A tryptophan set among glutamates on a helix is the landmark of this binding site, which lies on a type II toxin-antitoxin system RelE/ParE family toxin from Alphaproteobacteria. The binder is a nanobody (VHH) of 117 residues. All structures and binding outcomes here are computed, not measured in a laboratory.

Target sequence: MWTVLYYNDRVRREIEEWPVGIYADFLRLVEWLEAEGLDLRMPHSRAMSGGLFELRCKGPEGIGRAFYCTQVGRELVILHSIVKKSQATPDRDLKLARRRLKEVQS

Starting nanobody: EVQLVESGGGLVQPGGSLTLSCAASGFTVSSNAMAWYRQAPGKKRELVASISSRGTTVYMKSVKGRFTISRDNAKNSVYLQMNSLRAEDTAVYYCAAYIRREDDIYWGQGTLVTVSS

Numbering runs sequentially along each chain, without an antibody scheme. Initially, the nanobody's CDR2 loop faces target Glu31 and Glu34, while CDR3 reaches target Arg28, Trp32 and Glu36. Every change is made in the nanobody, and each variant is built on and compared with the baseline, the best design so far.

Q: Does p.Arg101Lys + p.Asp103Met affect binding? Arg101 forms a salt bridge with target Glu36, and Asp103 rests against target Pro43.

A: It seems to: predicted binding improves, and this becomes the baseline. Lys101 has no lasting contact, but Met103 nestles among target Trp32, Glu36, Leu40 and His44, with a backbone hydrogen bond to His44. This packing may outweigh the lost salt bridge.

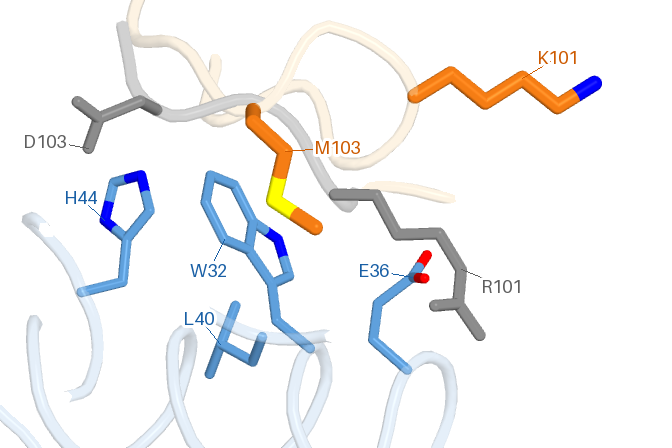
Changes p.Arg101Lys + p.Asp103Met, with old side chains gray, new ones orange, and target Trp32, Glu36, Leu40 and His44 blue. These views use one predicted model apiece and draw its polar contacts as dashes; the text counts only contacts that most of the models share.

Q: What happens with p.Ser52Asn + p.Met103Val? Ser52 hydrogen-bonds to target Glu31, and Met103 occupies the patch around target Trp32.

A: Predicted binding decreases. Asn52 touches Glu31 without the hydrogen bond, and Val103 reaches only target Pro43. Either loss could be responsible.

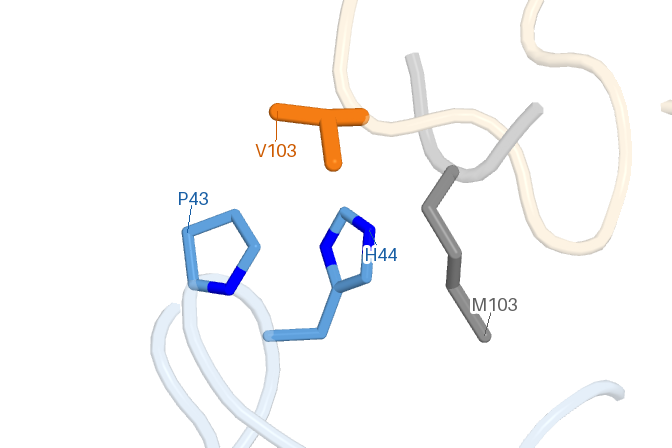
Change p.Met103Val beside target Pro43 and His44.

Q: If the baseline acquires p.Ile99Phe + p.Asp104Ile, which way does binding move? Both original residues only graze target Trp32.

A: Sharply downward, by prediction. The nanobody cannot be placed reliably, and such faint original contacts do not explain the drop.

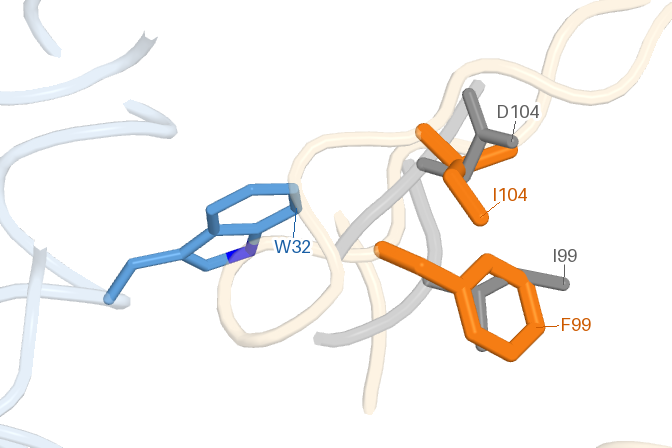
Changes p.Ile99Phe + p.Asp104Ile near target Trp32.

Q: Does p.Ser50Val + p.Ser53His outperform the baseline? Ser50 brushes target Ala24, and Ser53 makes backbone and side-chain hydrogen bonds with target Glu31.

A: No, it is predicted to underperform by a wide margin. No trustworthy pose emerges, so crowding by either larger side chain is only a guess.

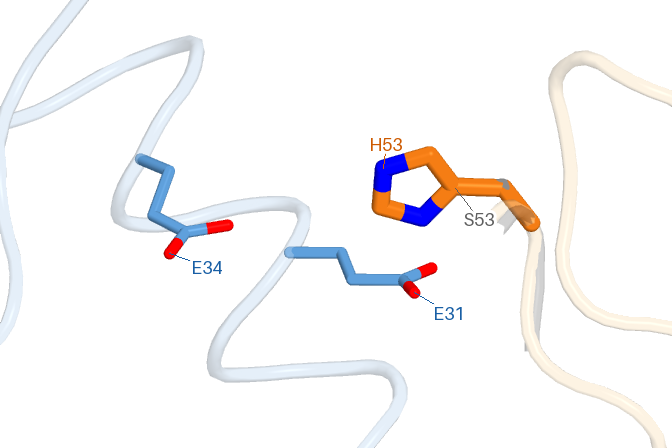
Change p.Ser53His with target Glu31 and Glu34.

Q: Does p.Tyr98Trp + p.Ile99Phe retain less predicted affinity than the baseline? Tyr98 lies against target Arg28, and Ile99 skims target Trp32.

A: Yes, far less is predicted, and the pose is uncertain. Both variants carrying Phe99 fare poorly, which casts suspicion on it without isolating it.

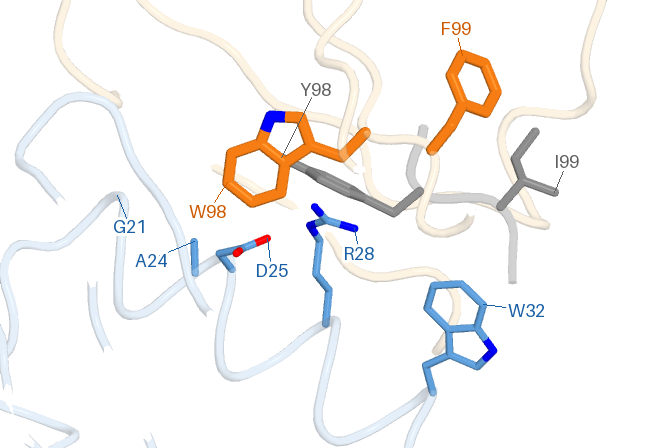
Changes p.Tyr98Trp + p.Ile99Phe with target Asp25, Arg28 and Trp32.

Q: Does p.Arg100Thr + p.Met103Thr alter binding? Arg100 touches target Trp32 and Ala35 and pairs with Glu36, while Met103 meets target Trp32, Glu36, Leu40 and His44.

A: Apparently so: modelled binding weakens greatly. Thr100 keeps only Trp32, and Thr103 shifts to target Pro43. Short, uncharged threonines probably cannot replace the salt bridge or the broad packing.

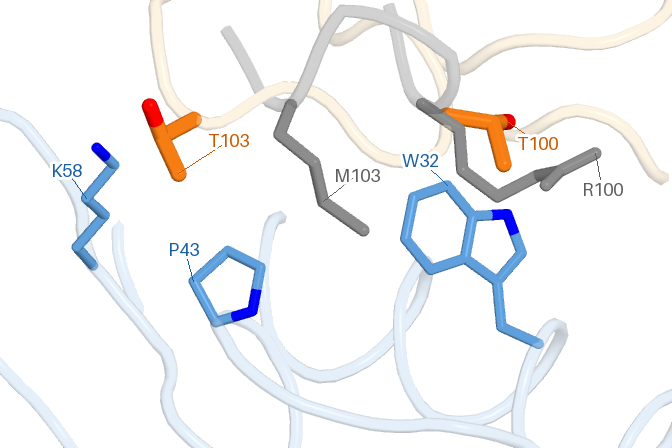
Changes p.Arg100Thr + p.Met103Thr with target Trp32, Pro43 and Lys58.

Q: What follows from p.Val58Phe + p.Met103Asp? Val58 sits against target Tyr23 and Ala24, and Met103 in the target's Trp32 patch.

A: Predicted binding decreases steeply, leaving no dependable pose. Aspartate returns a negative charge to the neighbourhood of target Glu36, and phenylalanine may be too bulky, but their effects cannot be separated.

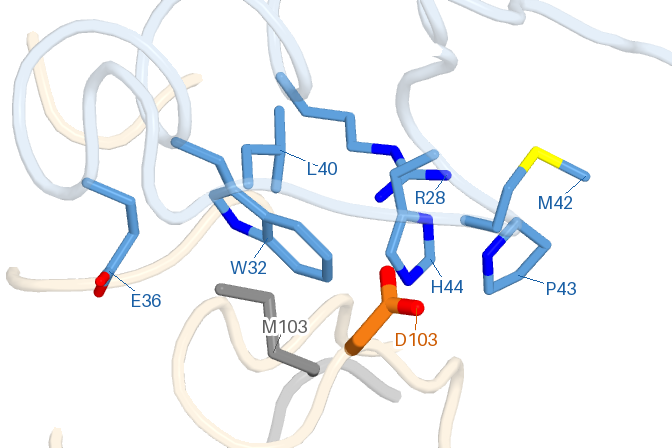
Change p.Met103Asp amid target Trp32, Glu36, Leu40 and His44.

Q: Where would p.Ser52Gly + p.Met103Leu take binding? Ser52 hydrogen-bonds to target Glu31, and Met103 contacts target Trp32 and its neighbours.

A: Far downward, in the prediction. Gly52 hardly reaches Glu31 and Leu103 settles on target Pro43, although binder Lys101 gains contact with Trp32. Glycine lacks serine's hydroxyl, and branched leucine may not fit where flexible methionine does.

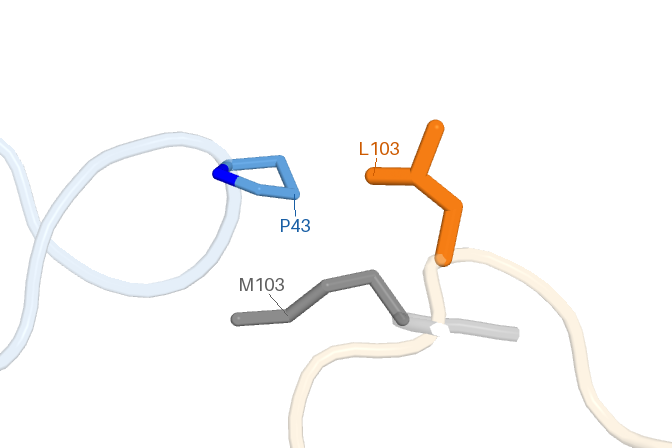
Change p.Met103Leu beside target Pro43.

Q: Does p.Arg54Tyr + p.Val58Thr beat the baseline? Arg54 has a backbone hydrogen bond to target Glu31 and a salt bridge to Glu34, while Val58 touches target Tyr23 and Ala24.

A: No, its computed binding falls far short. Tyr54 leans on Glu31 and hydrogen-bonds to Glu34, and Thr58 keeps only Tyr23. Losing the charge pair, some nonpolar contact, or both may explain this.

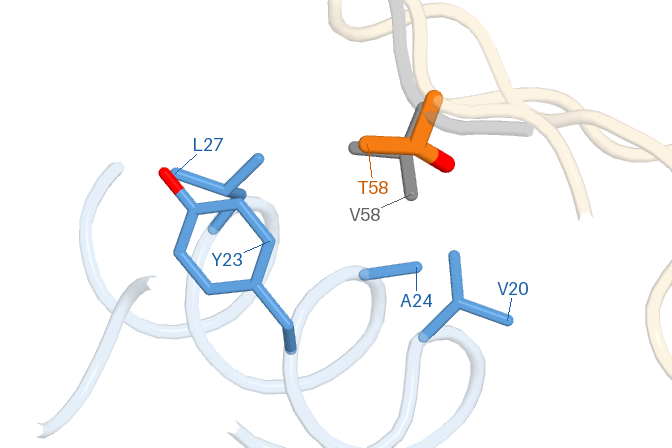
Change p.Val58Thr with target Val20, Tyr23, Ala24 and Leu27.

Q: Does p.Tyr98Arg leave less predicted affinity? The tyrosine rests on target Arg28.

A: Yes, it is expected to retain less. Arg98 gains a salt bridge to target Asp25 but lies against the positive Arg28, and binder Met103 slips off target Trp32 and Glu36. Repulsion and disturbed packing probably outweigh the new bridge.

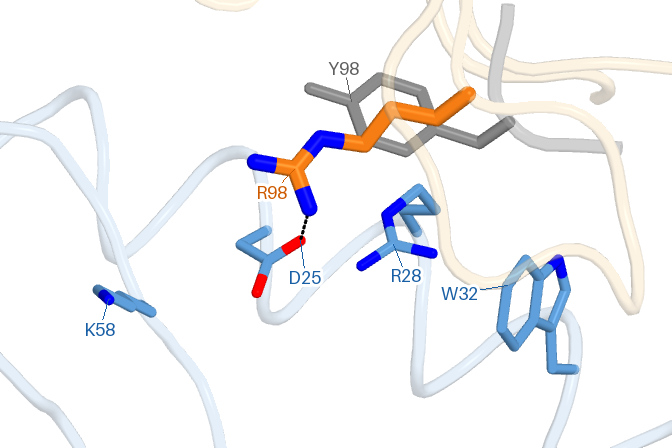
Change p.Tyr98Arg with target Asp25, Arg28, Trp32 and Lys58.

Q: Does p.Ile105Glu make a difference? Ile105 just brushes target Arg28.

A: It seems to: predicted binding improves, and Glu105 joins the baseline. It only grazes target Lys58, so direct contacts explain little. A negative charge may suit the surroundings of the positive Arg28 and Lys58.

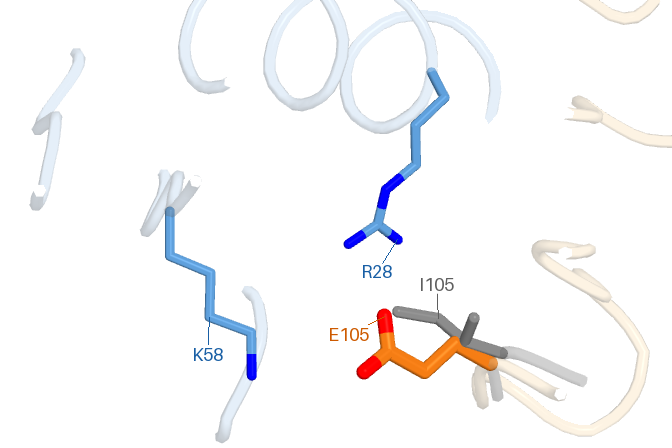
Change p.Ile105Glu near target Arg28 and Lys58.

Q: What happens on introducing p.Ser52Tyr + p.Val58Tyr? Ser52 hydrogen-bonds to target Glu31, and Val58 now touches target Val20, Tyr23 and Ala24.

A: Computed binding decreases greatly, and the nanobody has no convincing placement. One or both rings may be too large to lie against the helix.

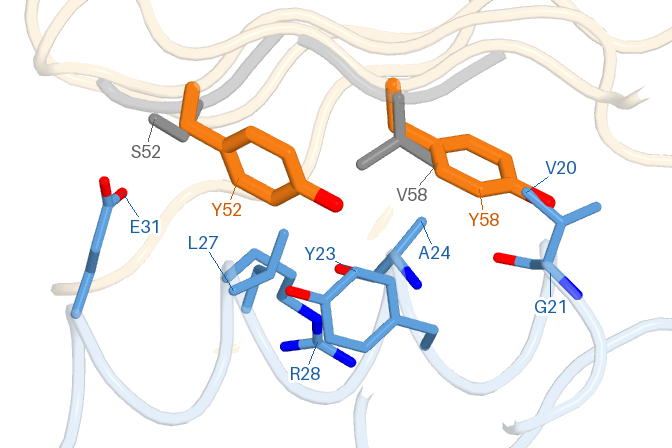
Changes p.Ser52Tyr + p.Val58Tyr with target Val20, Tyr23, Ala24 and Glu31.

Q: With p.Val58Leu + p.Tyr98Trp, which direction would binding move? Val58 covers target Val20, Tyr23 and Ala24, and Tyr98 meets target Arg28.

A: Probably nowhere: the prediction stays about flat, and the baseline stands. Leu58 trades Val20 for target Leu27, and Trp98 keeps Arg28, so similar chemistry seems tolerated. This strengthens the earlier suspicion of Phe99.

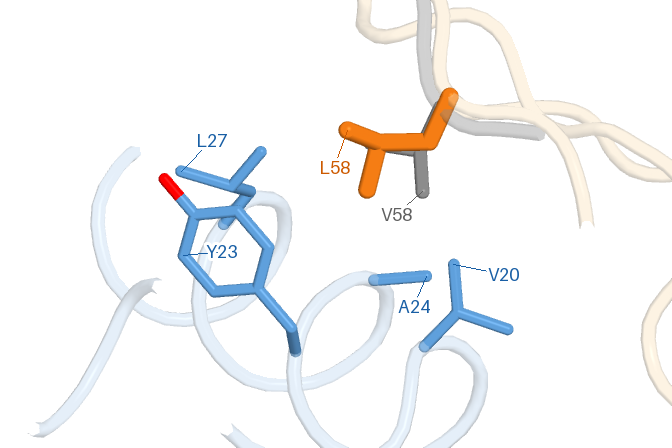
Change p.Val58Leu with target Val20, Tyr23, Ala24 and Leu27.

Q: Does the reversion p.Lys101Arg outperform the baseline? Lys101 has no persistent partner on the target.

A: No, predicted binding is on par, so lysine stays. Arg101 finds no regular partner either, suggesting that the first variant's gain comes from Met103.

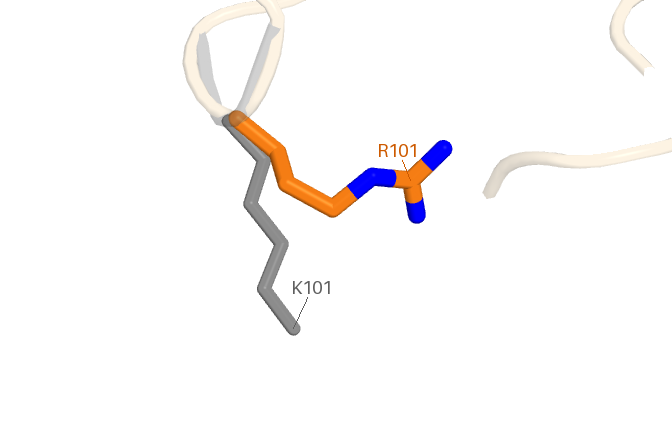
Change p.Lys101Arg, with no target residue near enough to draw.

Q: Does p.Ser50Ile + p.Val58Met hold less predicted affinity? Ser50 skims target Ala24, and Val58 lies on target Val20, Tyr23 and Ala24.

A: Yes, much less is predicted, with no reliable pose. As in the variant carrying Val50, crowding at position 50 is plausible, though Met58 may contribute.

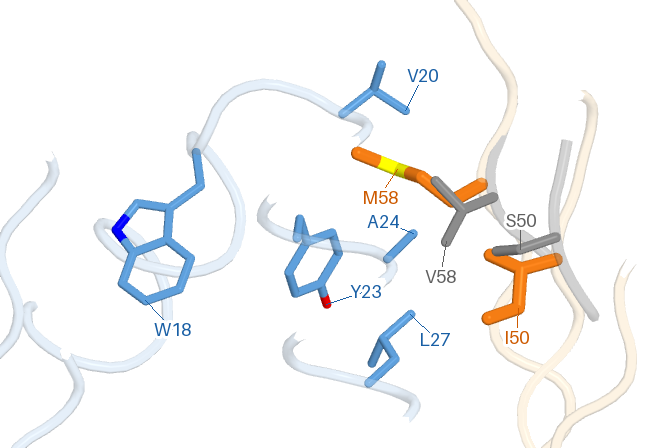
Changes p.Ser50Ile + p.Val58Met with target Val20, Tyr23, Ala24 and Leu27.

Q: Does p.Ser50Lys alone affect binding? The serine makes only glancing contact with target Ala24.

A: It appears to: modelled binding weakens severely, and the pose is unresolved. Charge may matter, but limited room would fit all three larger residues tried here.

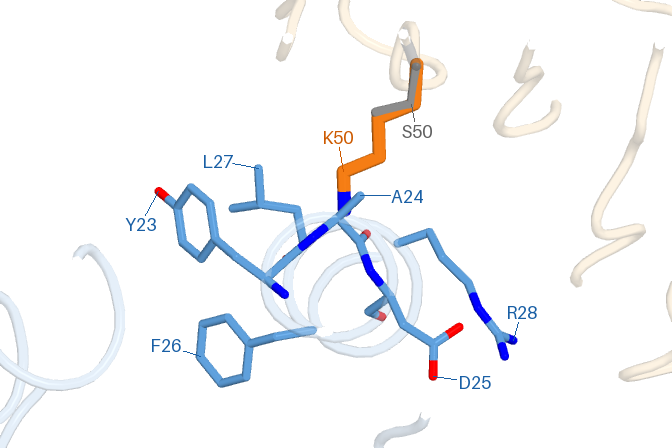
Change p.Ser50Lys near target Ala24, Leu27 and Arg28.

Q: What does p.Ser53Met + p.Glu102Asp do to binding? Ser53 hydrogen-bonds to target Glu31 through backbone and side chain, while Glu102 has no stable contact.

A: Predicted binding increases, and both changes are kept. Met53 preserves the backbone bond and lies along Glu31, while Asp102 still lacks a partner. The new packing may help, but neither change is tested alone.

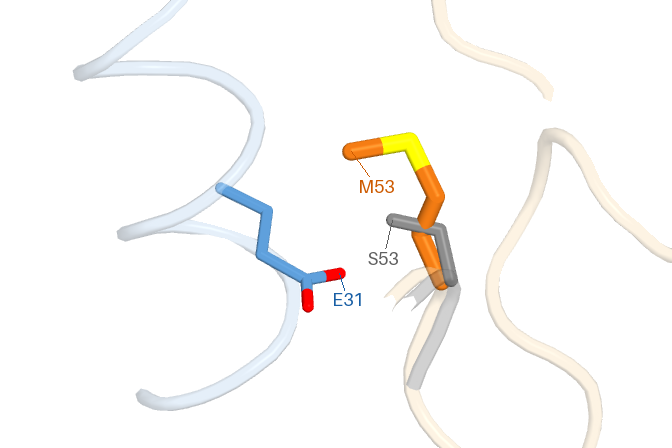
Change p.Ser53Met beside target Glu31.

The best design carries p.Ser53Met + p.Arg101Lys + p.Glu102Asp + p.Asp103Met + p.Ile105Glu. It ranks far above the start in predicted binding, with a confidently modelled interface.

Final nanobody: EVQLVESGGGLVQPGGSLTLSCAASGFTVSSNAMAWYRQAPGKKRELVASISMRGTTVYMKSVKGRFTISRDNAKNSVYLQMNSLRAEDTAVYYCAAYIRKDMDEYWGQGTLVTVSS

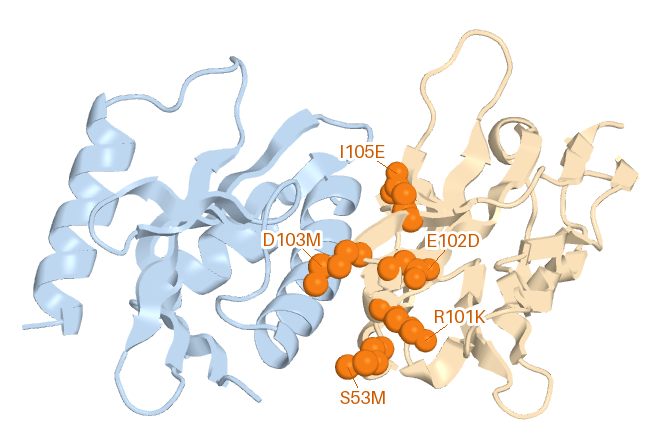
The final complex, with the target pale blue, the nanobody pale orange, and side chains that differ from the start as orange spheres.

Against this target, the predictions favor a flexible, nonpolar methionine at binder position 103, reaching target Trp32, Glu36, Leu40 and His44. They favor binder Arg54 and Arg100 opposite target Glu34 and Glu36, with Ser52 hydrogen-bonding to target Glu31 and Met53 resting alongside. Position 98 suits an aromatic ring against target Arg28, position 58 a modest aliphatic side chain against target Tyr23 and Ala24, and position 105 a glutamate. Binder Ala33, Tyr37, Lys44 and Leu47 complete the interface but are never varied.

The predictions disfavor enlarging binder Ser50, putting a positive charge beside target Arg28, or replacing Met103 with shorter or branched residues. Aromatic rings at binder positions 52, 58 and 99 also look risky. Many of these preferences rest on paired changes, so the clearest evidence is for Ser50 over lysine, Tyr98 over arginine, and Glu105 over isoleucine.